The target is a YCII-related domain-containing protein from Alphaproteobacteria: MLFVIYGIDKPDSPIRNRLIDQHRAHMDAGPIPVVASGPLMDDQGEQMVGSIIIVDCENRRTVDQVMVDEPFNVAGLYESLTINRWHQRVGKTWGASRKRVSVKLA

The starting binder is a nanobody: EVQLVESGGGLVQPGGSLRLSCTTSTSIFRRSAFGWYRQAPGKQRELVASISRRGTTYYADSMKGRFTISRDNARNTVFLEMNNLTTEDTAVYYCNAFLADESGRFRRYWGQGTQVTVSS

The site centers on a helical stretch of the target from Asp64 to Ala75, flanked by Arg18, Leu19 and a strand from Leu81 to Asn84. Numbering is sequential along each chain, with no antibody scheme. All structures and outcomes here come from computational predictions of the interface, not from measurements. Replacements are always in the binder, and each variant is built on and compared with the running best.

Q: What do S32T, S52F and A100T do? Binder Ser52 in CDR2 rests against target Asp69 and Val74, Ala100 in CDR3 meets target Asp64, and Ser32 in CDR1 has no steady partner.

A: Predicted binding is greatly reduced, and no reliable pose emerges. A phenyl ring may be too bulky for the serine's place, though the three effects cannot be separated.

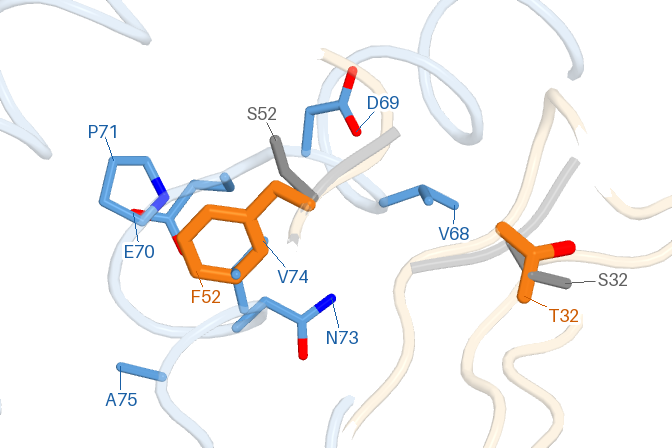
S52F and S32T on the earlier pose near target Asp69 and Val74, with old side chains gray, new ones orange and target residues blue. Each close-up shows one of several predicted models, with close polar atoms joined by dashes; a bond that most other predictions lack is treated as absent in the text.

Q: What about S52R, A100S and R108I? Binder Ser52 and Ala100 sit as before, and Arg108 in CDR3 hydrogen-bonds to the backbone of target Asn73.

A: Computed binding goes down sharply, leaving the binder's placement uncertain. Arginine might seem to suit target Asp69, but its size may outweigh its charge. Isoleucine also cannot donate a side-chain hydrogen bond.

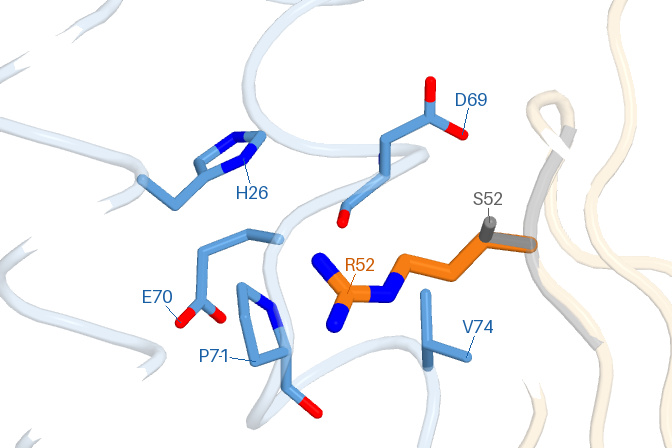
S52R on the earlier pose, near target Asp69, Glu70 and Val74.

Q: How do S50W, F98L and A100Y fare? Binder Ser50 in CDR2 touches target Val74 and hydrogen-bonds to its backbone. In CDR3, Phe98 lies against target Asn73, and Ala100 against target Asp64.

A: The combination is computed to be highly unfavorable, with no dependable complex. Two large aromatics replacing small residues probably crowd the interface.

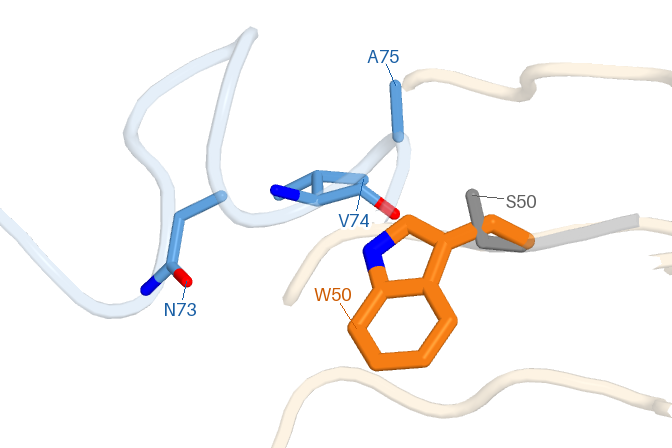
S50W on the earlier pose, beside target Asn73, Val74 and Ala75.

Q: What follows from R31I, S52P and R54K? Binder Arg31 in CDR1 grazes target Val68, Ser52 meets target Asp69 and Val74, and Arg54 in CDR2 forms a salt bridge with that aspartate.

A: The modelled interaction gets much stronger, and this variant becomes the running best. Binder Ile31 and Pro52 keep their predecessors' contacts, Lys54 bonds to target Asp69 through its own backbone, and binder Arg108 loses its hydrogen bond. Proline may stiffen CDR2, but the contacts do not explain the gain.

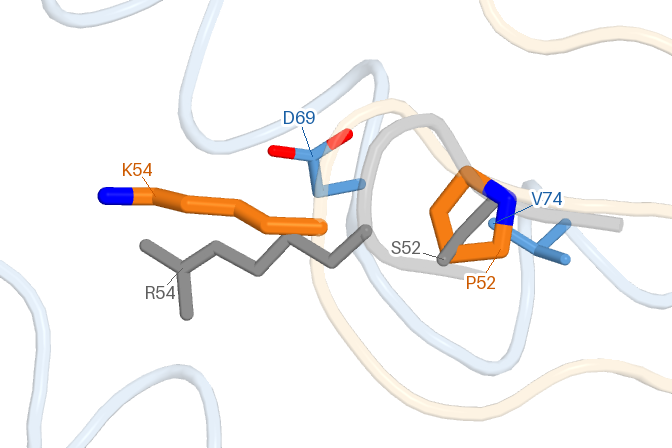
S52P and R54K beside target Asp69 and Val74.

Q: What do P52S, T56I and F98L do? Binder Pro52 lies against target Asp69 and Val74, Thr56 in CDR2 brushes that valine, and Phe98 meets target Asn73.

A: The variant is predicted to bind far more weakly and has no convincing pose. Losing threonine's hydroxyl or proline's rigidity could matter, but neither change is isolated.

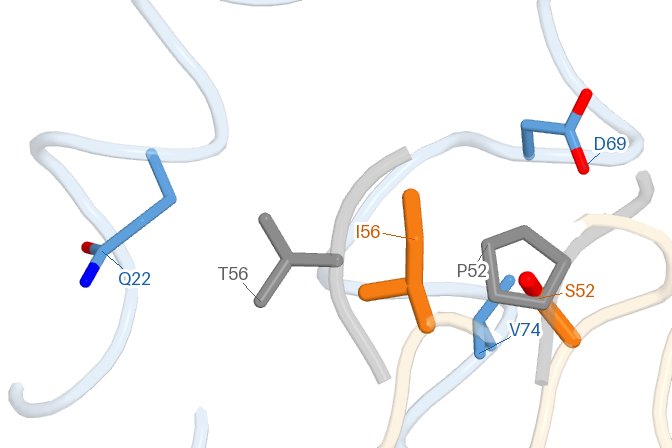
P52S and T56I near target Gln22, Asp69 and Val74.

Q: How do L99I, A100L and S103R fare in CDR3? Binder Leu99 grazes target Val68, Ala100 meets target Asp64, and Ser103 skims target Ile83 and Asn84.

A: Predicted binding is much reduced. Binder Leu100 adds contact with target Val68, Ile99 still grazes it, and Arg103 finds no steady partner. Backbone hydrogen bonds vanish between binder Gly104 and target Ile83, and between binder Lys54 and target Asp69, suggesting that added bulk displaces the loops.

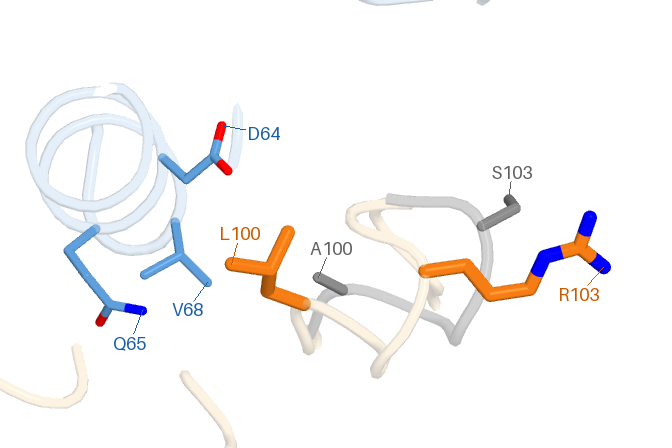
A100L and S103R with target Asp64 and Val68, the old binder overlaid on the new pose.

Q: What about P52I, K54Y and G104T? Binder Pro52 touches target Asp69 and Val74, Lys54's backbone bonds to that aspartate, and Gly104 in CDR3 pairs backbones with target Ile83.

A: Computed binding goes far down, and no trustworthy pose remains. Beta-branched side chains may fit poorly at binder positions 52 and 104, since they add bulk close to the backbone.

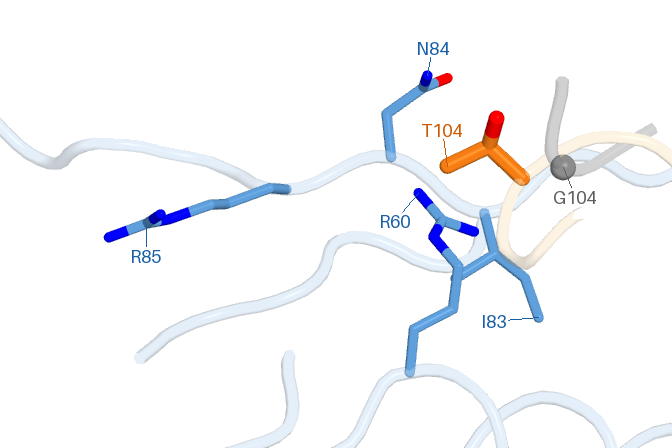
G104T on the earlier pose, near target Arg60, Ile83 and Asn84.

Q: What follows from F34M, P52S and F98L? Binder Phe34 in CDR1 has no steady target contact, Pro52 meets target Asp69 and Val74, and Phe98 meets target Asn73.

A: Predicted binding is improved, making this the running best. Binder Ser52 and Leu98 keep those contacts, and Met34 stays off the interface. Binder Ala33 and Tyr58 now reach target Val74, the tyrosine also reaches target Pro71, and binder Lys54 loses its hydrogen bond. The binder may be settling more snugly. Since P52S and F98L fare badly alongside T56I, the contrast suggests that T56I hurts, F34M helps, or both.

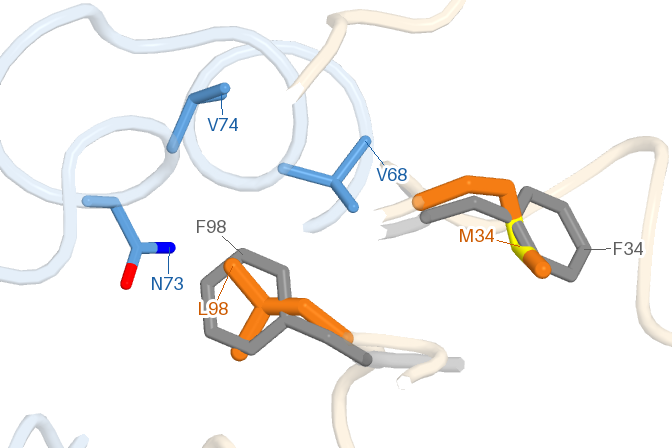
F98L and F34M with target Val68, Asn73 and Val74.

Q: What do Y58N, L98V and R108Y do? Binder Tyr58 in CDR2 covers target Leu19, Pro71, Val74 and Ala75. Binder Leu98 touches target Asn73, whose backbone again bonds to binder Arg108.

A: The modelled interaction gets much weaker. All three new residues make only glancing contact, and binder Ser50 loses its hydrogen bond. Asparagine is probably too small and polar for the hydrophobic patch.

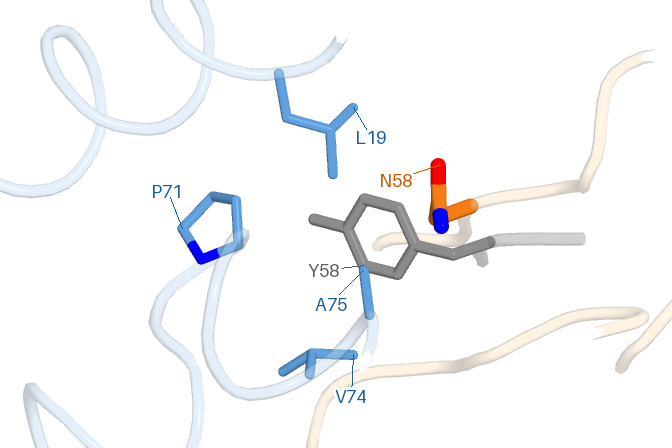
Y58N beside target Leu19, Pro71, Val74 and Ala75.

Q: How do I31E, L98F and R108D fare? Binder Ile31 brushes target Val68, while Leu98 and Arg108 both engage target Asn73.

A: Together they are computed to be very unfavorable. Binder Glu31 gains a salt bridge to target Arg61 and Phe98 still meets target Asn73, but binder Asp108 has no steady partner. Binder Ala33 and Tyr58 lose their added contacts despite keeping Met34, hinting that Leu98 supports that packing.

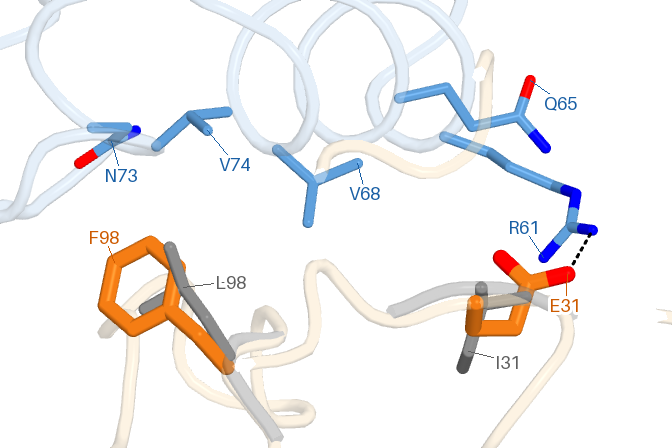
L98F and I31E near target Arg61, Val68 and Asn73.

Q: What about S32Q, L99M and R108G? Binder Ser32 and Leu99 lightly touch target Val68, and Arg108 bonds to the backbone of target Asn73.

A: Computed binding goes down steeply, and the pose shifts. Binder Gln32 meets target Asn73, Met99 disengages, and Gly108 pairs backbones with target Glu79. The new contacts apparently cannot make up for lost packing against target Asp69 and Val74.

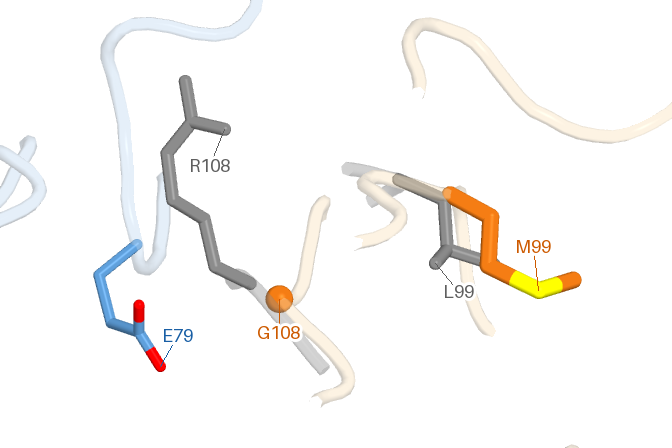
R108G and L99M with target Glu79, the old binder overlaid on the new pose.

Q: What follows from I31L, R53H and R108Q? Binder Arg53 in CDR2 lies along target Gln65, Val68 and Asp69, hydrogen-bonding to the first and last and salt-bridging the aspartate. Binder Ile31 grazes target Val68, and Arg108 bonds to target Asn73.

A: The variant is predicted to bind more weakly. Binder His53 keeps only the backbone bond to target Asp69, Leu31 changes little, and Gln108 just brushes target Lys10. Shorter, mostly neutral histidine likely lacks the needed reach and charge, although new contacts from binder Lys54 to the aspartate may cushion the loss.

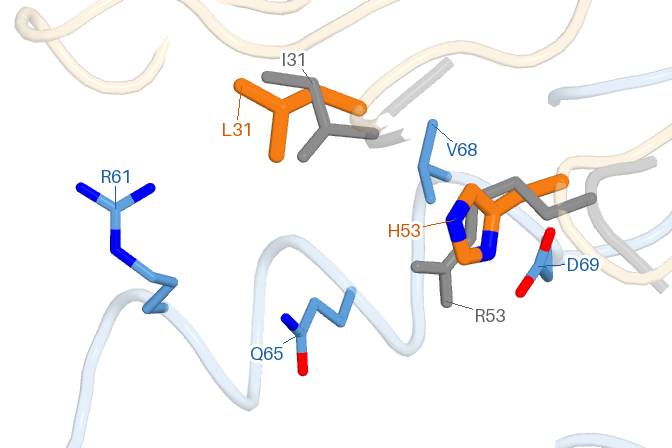
R53H and I31L near target Gln65, Val68 and Asp69.

Q: What do I31T, Y58R and S103G do? Binder Tyr58 covers the patch around target Val74, Ile31 skims target Val68, and Ser103 skims target Ile83 and Asn84.

A: Predicted binding is heavily reduced. Binder Thr31 and Gly103 keep those light contacts, but Arg58 holds only target Pro71, and binder Ala33 and Ser50 release target Val74. A flexible, charged side chain seems a poor substitute for the ring.

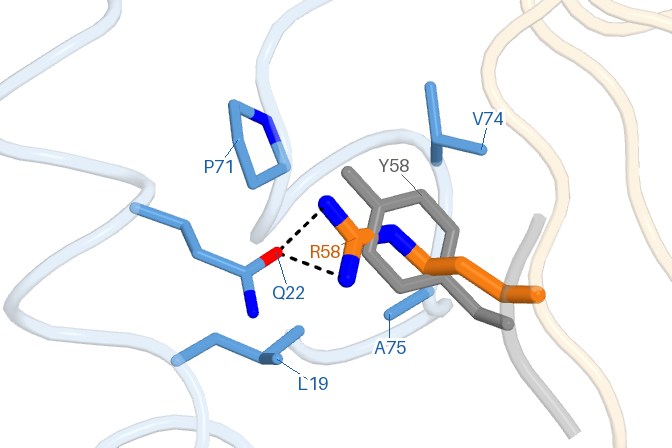
Y58R beside target Leu19, Pro71, Val74 and Ala75.

Q: How do I51T, S52L and Y58N fare in CDR2? Binder Ile51 grazes target Val74, Ser52 meets target Asp69 and Val74, and Tyr58 spans the hydrophobic patch.

A: The modelled interaction gets far weaker, with no credible pose. Crowding at binder position 52 and loss of the ring at 58 are both plausible causes.

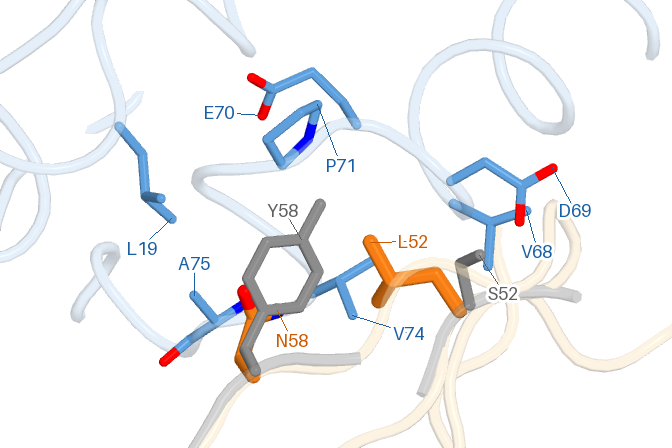
Y58N and S52L on the earlier pose, near target Leu19, Asp69 and Val74.

Q: What about Y58R, L98M and A100N? Binder Tyr58 lies on the same patch, Leu98 on target Asn73, and Ala100 on target Asp64.

A: This set is computed to be strongly unfavorable, and the binder cannot be placed reliably. Losing the tyrosine is again a suspect, though the other replacements may contribute.

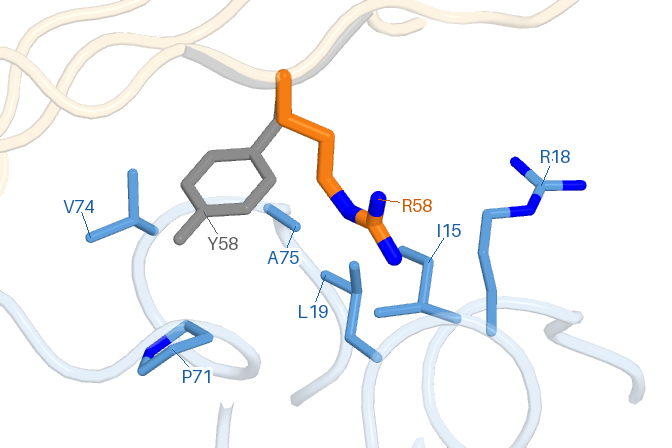
Y58R on the earlier pose, near target Arg18, Leu19 and Pro71.

Q: What follows from S52L, K54L and E102D? Binder Ser52 meets target Asp69 and Val74, Lys54 only brushes that aspartate, and Glu102 in CDR3 has no steady partner.

A: Computed binding goes down greatly, and the pose is uncertain. As with phenylalanine, arginine and isoleucine, leucine may simply be too large for binder position 52.

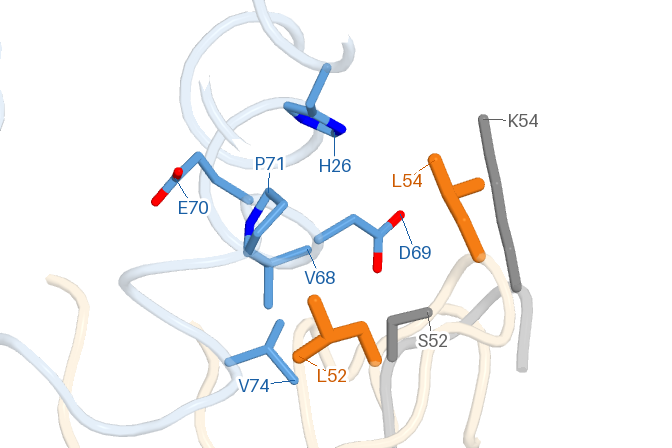
S52L and K54L on the earlier pose, near target Asp69 and Val74.

The best design overall carries R31I, F34M, R54K and F98L, with serine restored at position 52, and is predicted to bind much more tightly than the start, with a confidently modelled interface: EVQLVESGGGLVQPGGSLRLSCTTSTSIFRISAMGWYRQAPGKQRELVASISRKGTTYYADSMKGRFTISRDNARNTVFLEMNNLTTEDTAVYYCNALLADESGRFRRYWGQGTQVTVSS

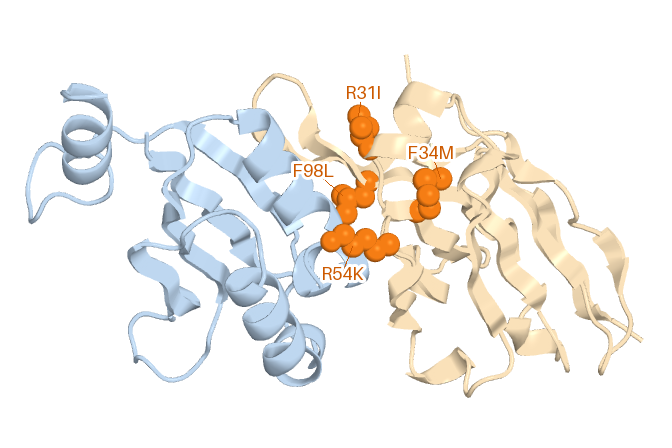
The final complex, with the target pale blue, the binder pale orange and side chains that differ from the start as orange spheres.

The predictions favor a binder whose CDR2 fits closely around target Asp69 and Val74. That means a small hydrogen-bond donor at binder position 50, compact serine or proline at 52, a long positive arginine at 53, and tyrosine at 58 over the hydrophobic patch. Nearby, binder Ala33 touches target Val74, and framework Asp61 forms a salt bridge with target Arg18.

In the binder's CDR3, the predictions favor Leu98 and Arg108 at target Asn73, small Ala100 at target Asp64, and aromatic Phe106 against target Met67, Val68, Leu81 and Ile83. Binder Gly104 and Phe106 also pair backbones with the target strand.

They disfavor bulk at binder positions 50, 52, 100 and 104, loss of the ring at 58, and removal of the arginines at 53 and 108, even when new contacts appear elsewhere. Because every variant combines three replacements, these preferences remain inferences.